The target is an ArsR family transcriptional regulator from Thermoprotei: MRATWRSLPLHVVILELVEMKGGSLTDRELYESVRAVYDISYTEMLKALMKLELQGKLKVSTAKEGTLIVELLQNK

The starting binder was a nanobody (VHH): EVQLLESGGGLVQPGGSLRLSCAASGRTSGIMAMAWFRQAPGKERELVSEIESFGSTGYADSVKGRFTISRDNSKNTLYLQMNSLKPEDTAVYYCNAITYLGGKLQDYWGQGTLVTVSS

This is the structural model for those sequences.
């Protein structure tokens, strides 16, 4: 866990975590990583993902029943 | 789309109990998580409890041990059993669902149900 990340906005940390995992991971894997930085709920994480997807920063797709795949979209 | 309708709010004395219900209808198979939020007068809306599609539950520290979230899949209904109620639990309680439908994440909110805890 990176202690200094607690001062960063949630959406910035999410993008960094996805990038550190090679640009793609499951919602469960992401949640486990985010909880190491923030005391947030799964619902709050999903709302952040929804915002980031609307902004074109990442893509959310389905894998198996109820499992989402979060992928970093190309930027800069 | 998904519609959410809360019920079960009311006036109760400290130490009392209430059970909130949230009936979900529409394309409920796309629901990834359901939650209860609350908003007290002059305060921001806060998460109270959640249940995700695989059944894991979470609670705000202020309600742990007193509130129990559950879901009846056969009725598409979310419940919040609230025990040992305190005046600080007074708020409008909102049902929330997050879905993956039409290739994207979306959220839906109910109208809210008022809970008043007063002696």

Residues are numbered sequentially along each chain, without an antibody numbering scheme. No experimental data stand behind the structures or binding outcomes here; all are predictions.

The site centred on a target helix carrying Tyr42, Thr43, Leu46, Lys47, Leu49, Met50 and Glu53. Beside it, the target's strand residues Val60 and Leu68 extended a hydrophobic patch. The nanobody met the start of the helix with Ala33, Glu50 and Glu52, its middle with Phe37, Asn96, Ile98 and Asp107, and the strands with Met32, Tyr100 and Leu105.

The first trial was E52L in CDR2, where the glutamate lay against the target's Tyr42. Adding this swap was predicted to make binding far weaker. No reliable complex emerged, so there were no new contacts to inspect. Leucine can pair well with an aromatic ring, but this spot may need a polar tip.

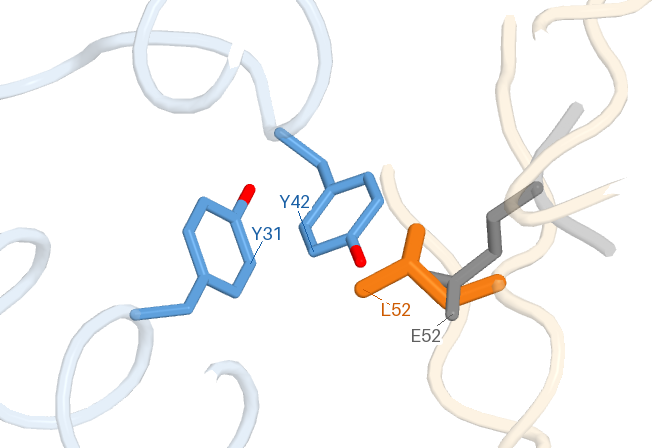
E52L beside target Tyr31 and Tyr42, with the old side chain in gray, the new one in orange and target residues in blue. Throughout, dashed lines are the polar contacts of just the one model drawn; the discussion ignores those that don't recur across predictions.

Next came A33W in CDR1, whose alanine also touched the target's Tyr42. This swap greatly weakened the predicted affinity. The binder could not be placed with confidence, probably because an indole needs much more room than the methyl group had occupied.

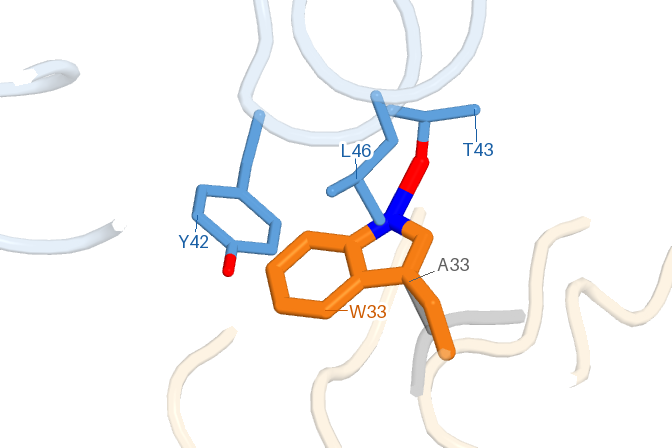
A33W with target Tyr42, Thr43 and Leu46.

A33V replaced the same alanine against the target's Tyr42. Versus the running best, still the starting design, this variant was predicted to be the stronger binder, and it was carried forward. Valine kept the Tyr42 contact and also reached the target's Thr43. Taken with the tryptophan result, this suggests a small cavity with room for a compact branched side chain.

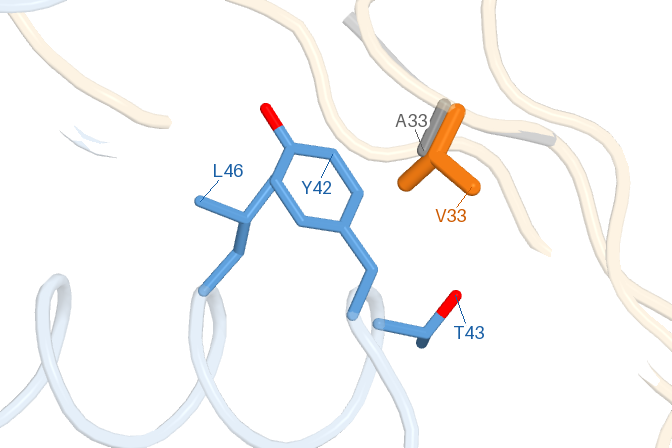
A33V with target Tyr42, Thr43 and Leu46.

F54N changed a CDR2 phenylalanine that rested on Gly66 in a target loop. It yielded a binder expected to grip more firmly, and joined A33V in the running best. The asparagine only grazed the target's Arg28, which hardly explains the gain. Perhaps a small polar group suited this edge of the site better than a bulky ring.

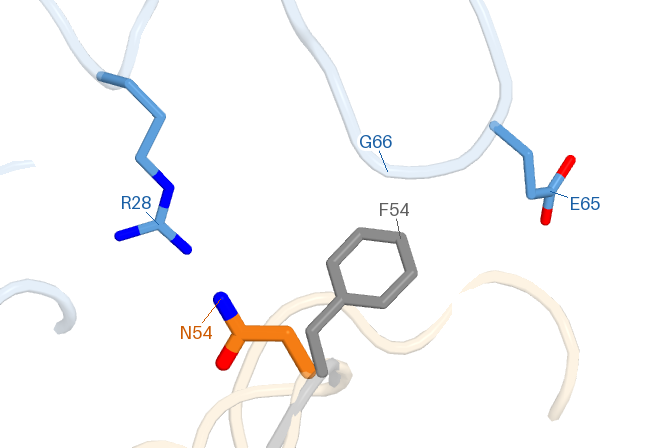
F54N with target Arg28, Glu65 and Gly66.

S29I altered a CDR1 serine that had no consistent contact with the target. For this swap, computed binding was lower. Isoleucine made no lasting contact either, and elsewhere the binder's Leu105 lost touch with the target's Leu49. An effect on the shape of CDR1 is possible, but the contacts give no clear cause.

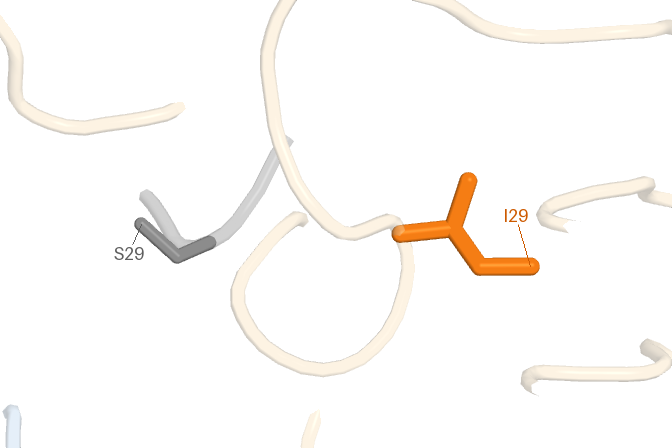
S29I, with the old binder laid onto the new pose and no target residue near enough to draw.

L105Y replaced a CDR3 leucine nestled against the target's Leu49, Met50 and Val60. Per the model, it probably impaired recognition severely. Tyrosine kept Met50 and Val60, lost Leu49 and reached the target's Leu46 and Leu68. The ring thus stayed on the hydrophobic patch, where its rigid bulk or its hydroxyl may have fitted poorly.

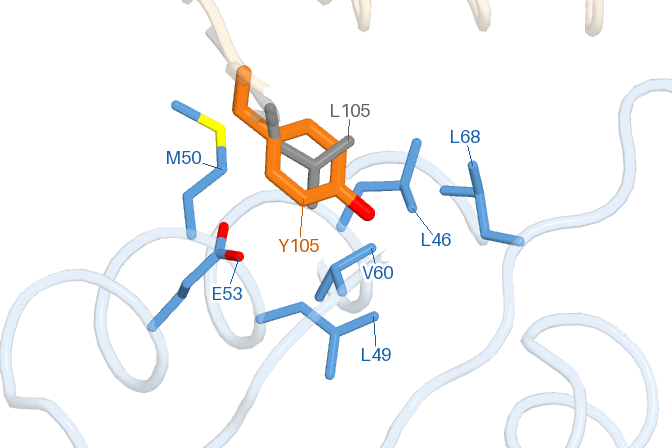
L105Y among target Leu46, Leu49, Met50, Glu53, Val60 and Leu68.

G58N gave a side chain to a CDR2 glycine that had no stable partner on the target. Adding it was predicted to make little difference to binding, and it was not kept. The asparagine brushed the target's Tyr31 and Arg35, apparently too lightly to matter.

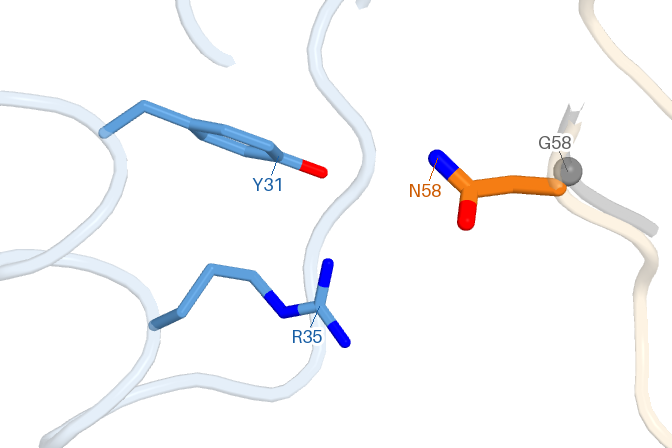
G58N with target Tyr31 and Arg35.

N54T revisited the CDR2 residue that now grazed the target's Arg28. The swap left predicted affinity about as it was, so Asn54 stayed. Threonine made the same glancing contact, consistent with a position that accepts either small polar residue without forming a specific bond.

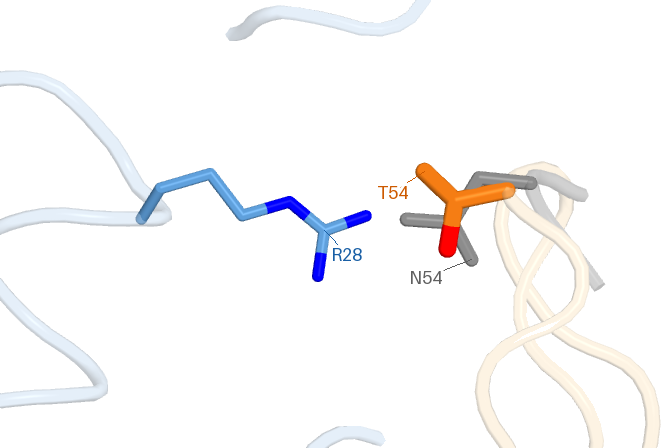
N54T beside target Arg28.

The next trial combined E50K in CDR2 with I98V and G103S in CDR3. The binder's Glu50 lay against the target's Ser41 and Tyr42, hydrogen bonding to the backbone of Tyr42 and Thr43 and to the Thr43 side chain. Ile98 touched the target's Thr43, Leu46 and Lys47, while Gly103 skimmed its Glu53 and Val60. Versus the running best, this variant was predicted to be much the weaker binder. It gave no dependable pose. A carboxylate suits the exposed backbone amides at the start of a helix, and lysine cannot accept their hydrogen bonds, so E50K is the natural suspect, although it was not tested alone.

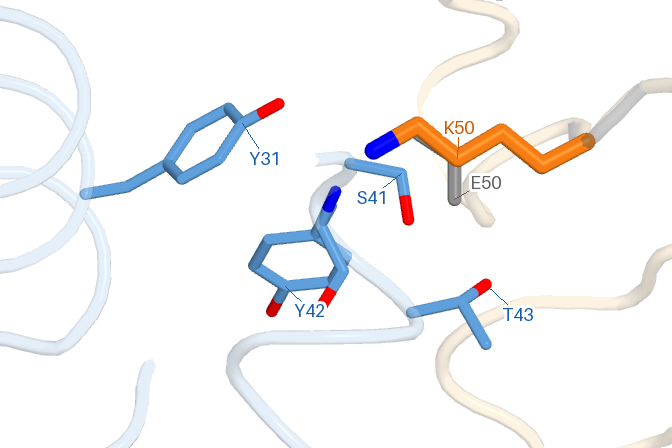
E50K laid onto the earlier design's pose, with target Tyr31, Ser41, Tyr42 and Thr43.

N96R, G103S and D107E came together in CDR3. Asn96 hydrogen bonded to the target's Lys47, and Asp107 formed a salt bridge with that lysine while touching the target's Met50; Gly103 had only its faint contacts. The set yielded a binder expected to grip far less firmly. No convincing complex was found. Arginine would have brought positive charge next to Lys47, and the longer glutamate might have misplaced the negative charge, but the effects cannot be separated.

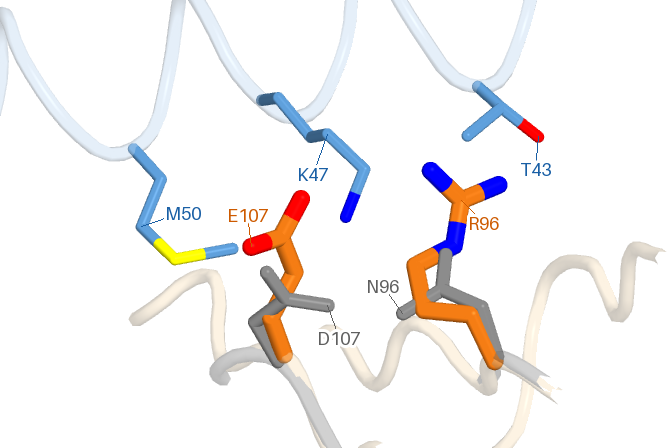
N96R and D107E laid onto the earlier design's pose, with target Thr43, Lys47 and Met50.

D107K, on its own, changed the aspartate that paired with the target's Lys47 and touched its Met50. For this swap, computed binding was far lower. The binder again lacked a trustworthy pose, most likely because a salt bridge had given way to repulsion between lysines.

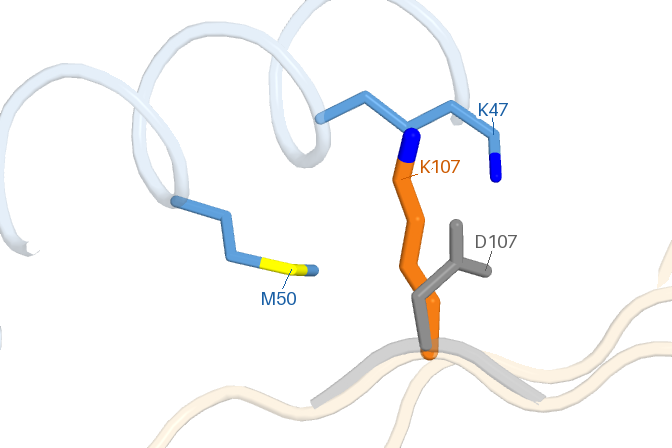
D107K laid onto the earlier design's pose, with target Lys47 and Met50.

E52I, L105A and D107E were then tried together. In the running best, Glu52 touched the target's Tyr42 and by now also formed a salt bridge with its Arg28. Leu105 covered the target's Leu49, Met50 and Val60, and Asp107 engaged its Lys47 and Met50. Per the model, the combination probably impaired recognition greatly.

Ile52 kept Tyr42 without the salt bridge, Ala105 reached only Met50, and Glu107 still paired with Lys47 but left Met50. The binder's Ser53 gained a hydrogen bond to Arg28, but its Val33 lost Thr43, and its Phe37 and Asn96 both lost Lys47. Thinner hydrophobic packing and a looser hold around the lysine could both have contributed.

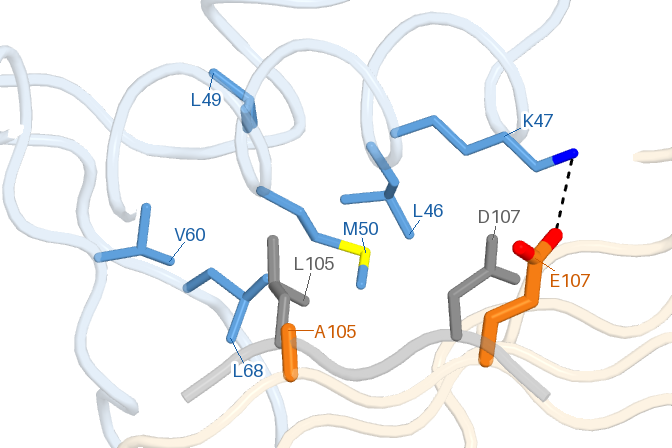
L105A and D107E with target Leu46, Lys47, Leu49, Met50, Val60 and Leu68.

M32V shortened a CDR1 methionine that leaned on the target's Leu68. Adding it was predicted to leave binding about the same, and methionine was retained. Valine touched the target's Tyr42 and Leu46 instead. The binder's Leu47 picked up the target's Ser41 and Thr43, while Leu105 lost the target's Leu49, so gains and losses may have balanced.

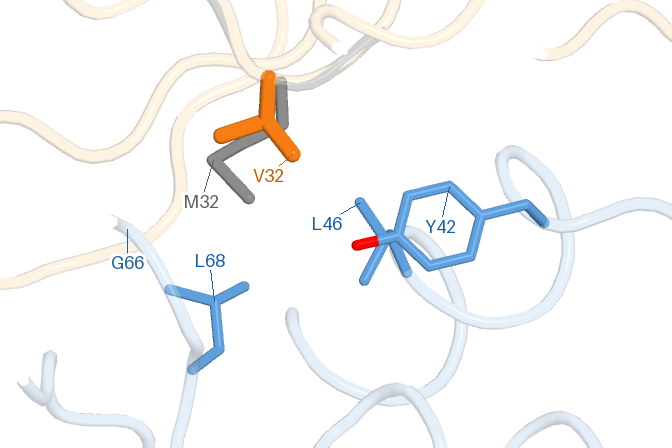
M32V with target Tyr42, Leu46, Gly66 and Leu68.

S29H returned to the CDR1 serine with no regular target contact. It left modelled affinity essentially unchanged and was not adopted. Histidine also stayed clear of the target. Since this larger residue was tolerated, isoleucine's penalty may have come from its branching or hydrophobicity.

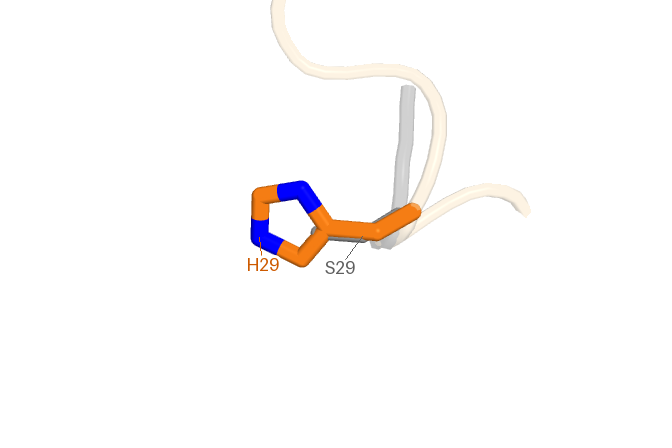
S29H, with no target residue near enough to draw.

N96G, I98V and D107S all trimmed CDR3 residues around the target's Lys47, to which they had given a hydrogen bond, nonpolar contact and a salt bridge, respectively. Versus the running best, the variant was predicted to be a far weaker binder. It could not be reliably positioned. Stripping the lysine of its polar partners is a plausible cause, though the smaller valine may have played a part.

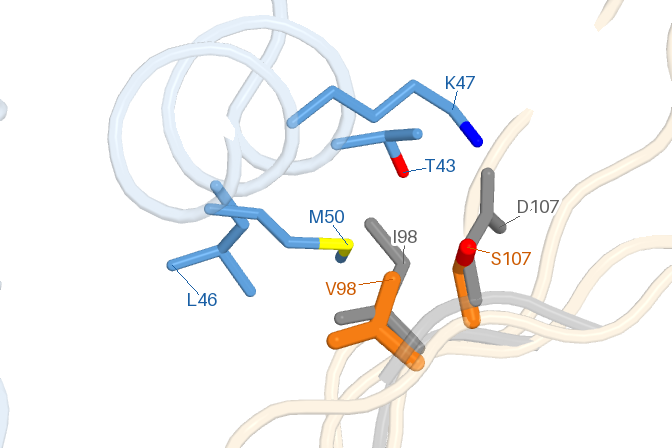
I98V and D107S laid onto the earlier design's pose, with target Thr43, Leu46, Lys47 and Met50.

Another trial joined E52Q in CDR2 with T99A and K104R in CDR3. Glu52 had its salt bridge to the target's Arg28 and its contact with Tyr42, Thr99 had no persistent contact, and Lys104 just reached the target's Glu53. These swaps yielded a binder expected to grip more firmly, and all three entered the running best.

Gln52 stayed against Tyr42 without the salt bridge, Ala99 remained off the target, and Arg104 only brushed Glu53. The binder's Leu105 traded the target's Leu49 for Leu46 and Leu68. No single swap can take the credit, but the charge at position 52 was evidently dispensable in this setting. Glutamine preserves glutamate's length and polarity, which may be what leucine and isoleucine lacked.

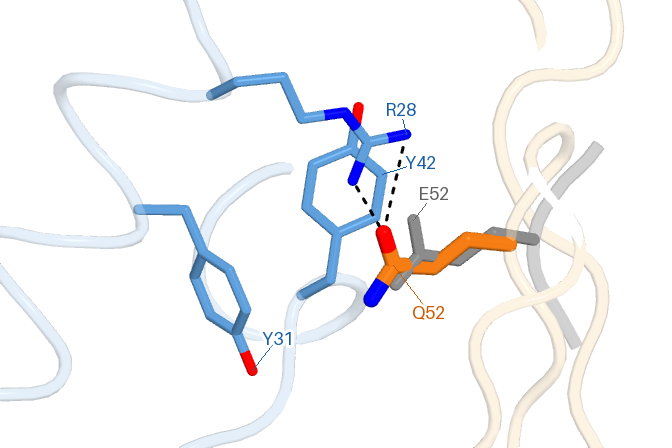
E52Q with target Arg28, Tyr31 and Tyr42.

M32L, I98L and Y100L put leucines into CDR1 and CDR3. Met32 now touched the target's Leu46, Gly66 and Leu68, and Ile98 its Thr43, Leu46 and Lys47. Tyr100 lay across the target's Val60, Ser61, Thr62 and Leu68, hydrogen bonding to the Val60 backbone. For this set, computed binding was much lower.

Leu98 kept the same partners, Leu32 lost Gly66, and Leu100 lost both Leu68 and the hydrogen bond. The binder's Leu105 went back from Leu46 and Leu68 to Leu49, and its backbone gained a hydrogen bond to the target's Glu53. Losing the tyrosine's hold on the strand seems the likeliest cause, though no variant isolated it.

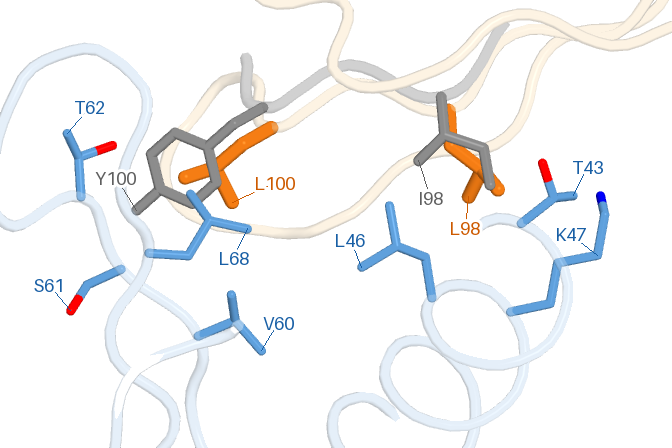
Y100L and I98L with target Thr43, Leu46, Lys47, Val60, Ser61, Thr62 and Leu68.

L105K replaced the CDR3 leucine seated among the target's Leu46, Met50, Val60 and Leu68. Per the model, it probably impaired recognition. The lysine touched Met50, formed a salt bridge with the target's Glu53 and hydrogen bonded to the Val60 backbone. Meanwhile the binder's Tyr100 lost its own bond to that backbone, along with its contacts to Ser61 and Thr62. The new polar interactions apparently did not repay the lost hydrophobic packing and the disturbed tyrosine.

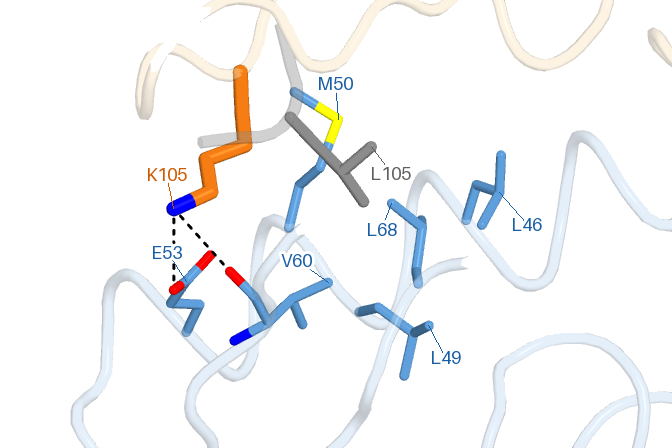
L105K among target Leu46, Leu49, Met50, Glu53, Val60 and Leu68.

The best design overall carried A33V, E52Q, F54N, T99A and K104R. It had a confidently modelled interface and was predicted to bind far better than the start.

Its sequence was: EVQLLESGGGLVQPGGSLRLSCAASGRTSGIMVMAWFRQAPGKERELVSEIQSNGSTGYADSVKGRFTISRDNSKNTLYLQMNSLKPEDTAVYYCNAIAYLGGRLQDYWGQGTLVTVSS

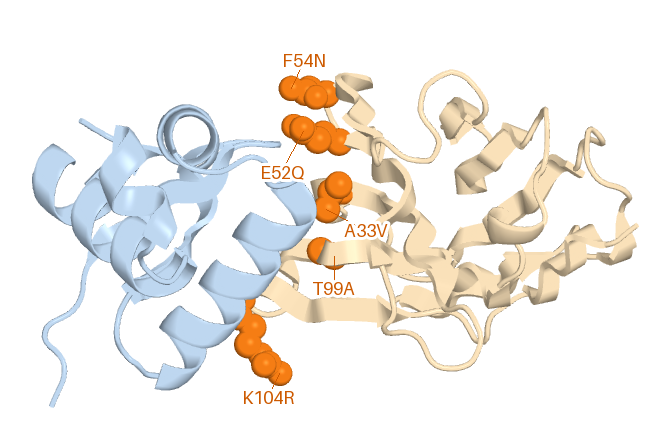
The whole final complex, with the target in pale blue, the binder in pale orange and side chains that differ from the start as orange spheres.

For this target, the predictions favor a binder that holds the start of the helix, Lys47 and the hydrophobic patch together. At the target's Tyr42 and Thr43, that means a hydrogen bond acceptor such as glutamate at binder position 50, a compact valine at 33 and a long polar residue such as glutamine at 52. Around the target's Lys47, they favor the negative charge of Asp107, supported by a hydrogen bond from Asn96 and nonpolar contact from Phe37 and Ile98. On the patch and strands, they favor leucine at 105 and a tyrosine at 100 that can bond to the target's Val60 backbone. The case for positions 50, 96, 98 and 100 rests on contacts and combined swaps, and Phe37 was never varied.

Toward the edges, a small polar residue is favored over phenylalanine at binder position 54, while 32 accepts methionine or valine. The predictions argue against positive charge facing the target's Lys47 or the start of its helix, tryptophan at 33, aliphatic residues at 52, isoleucine at 29, and trading Leu105 for tyrosine or lysine, even when the replacement makes new contacts.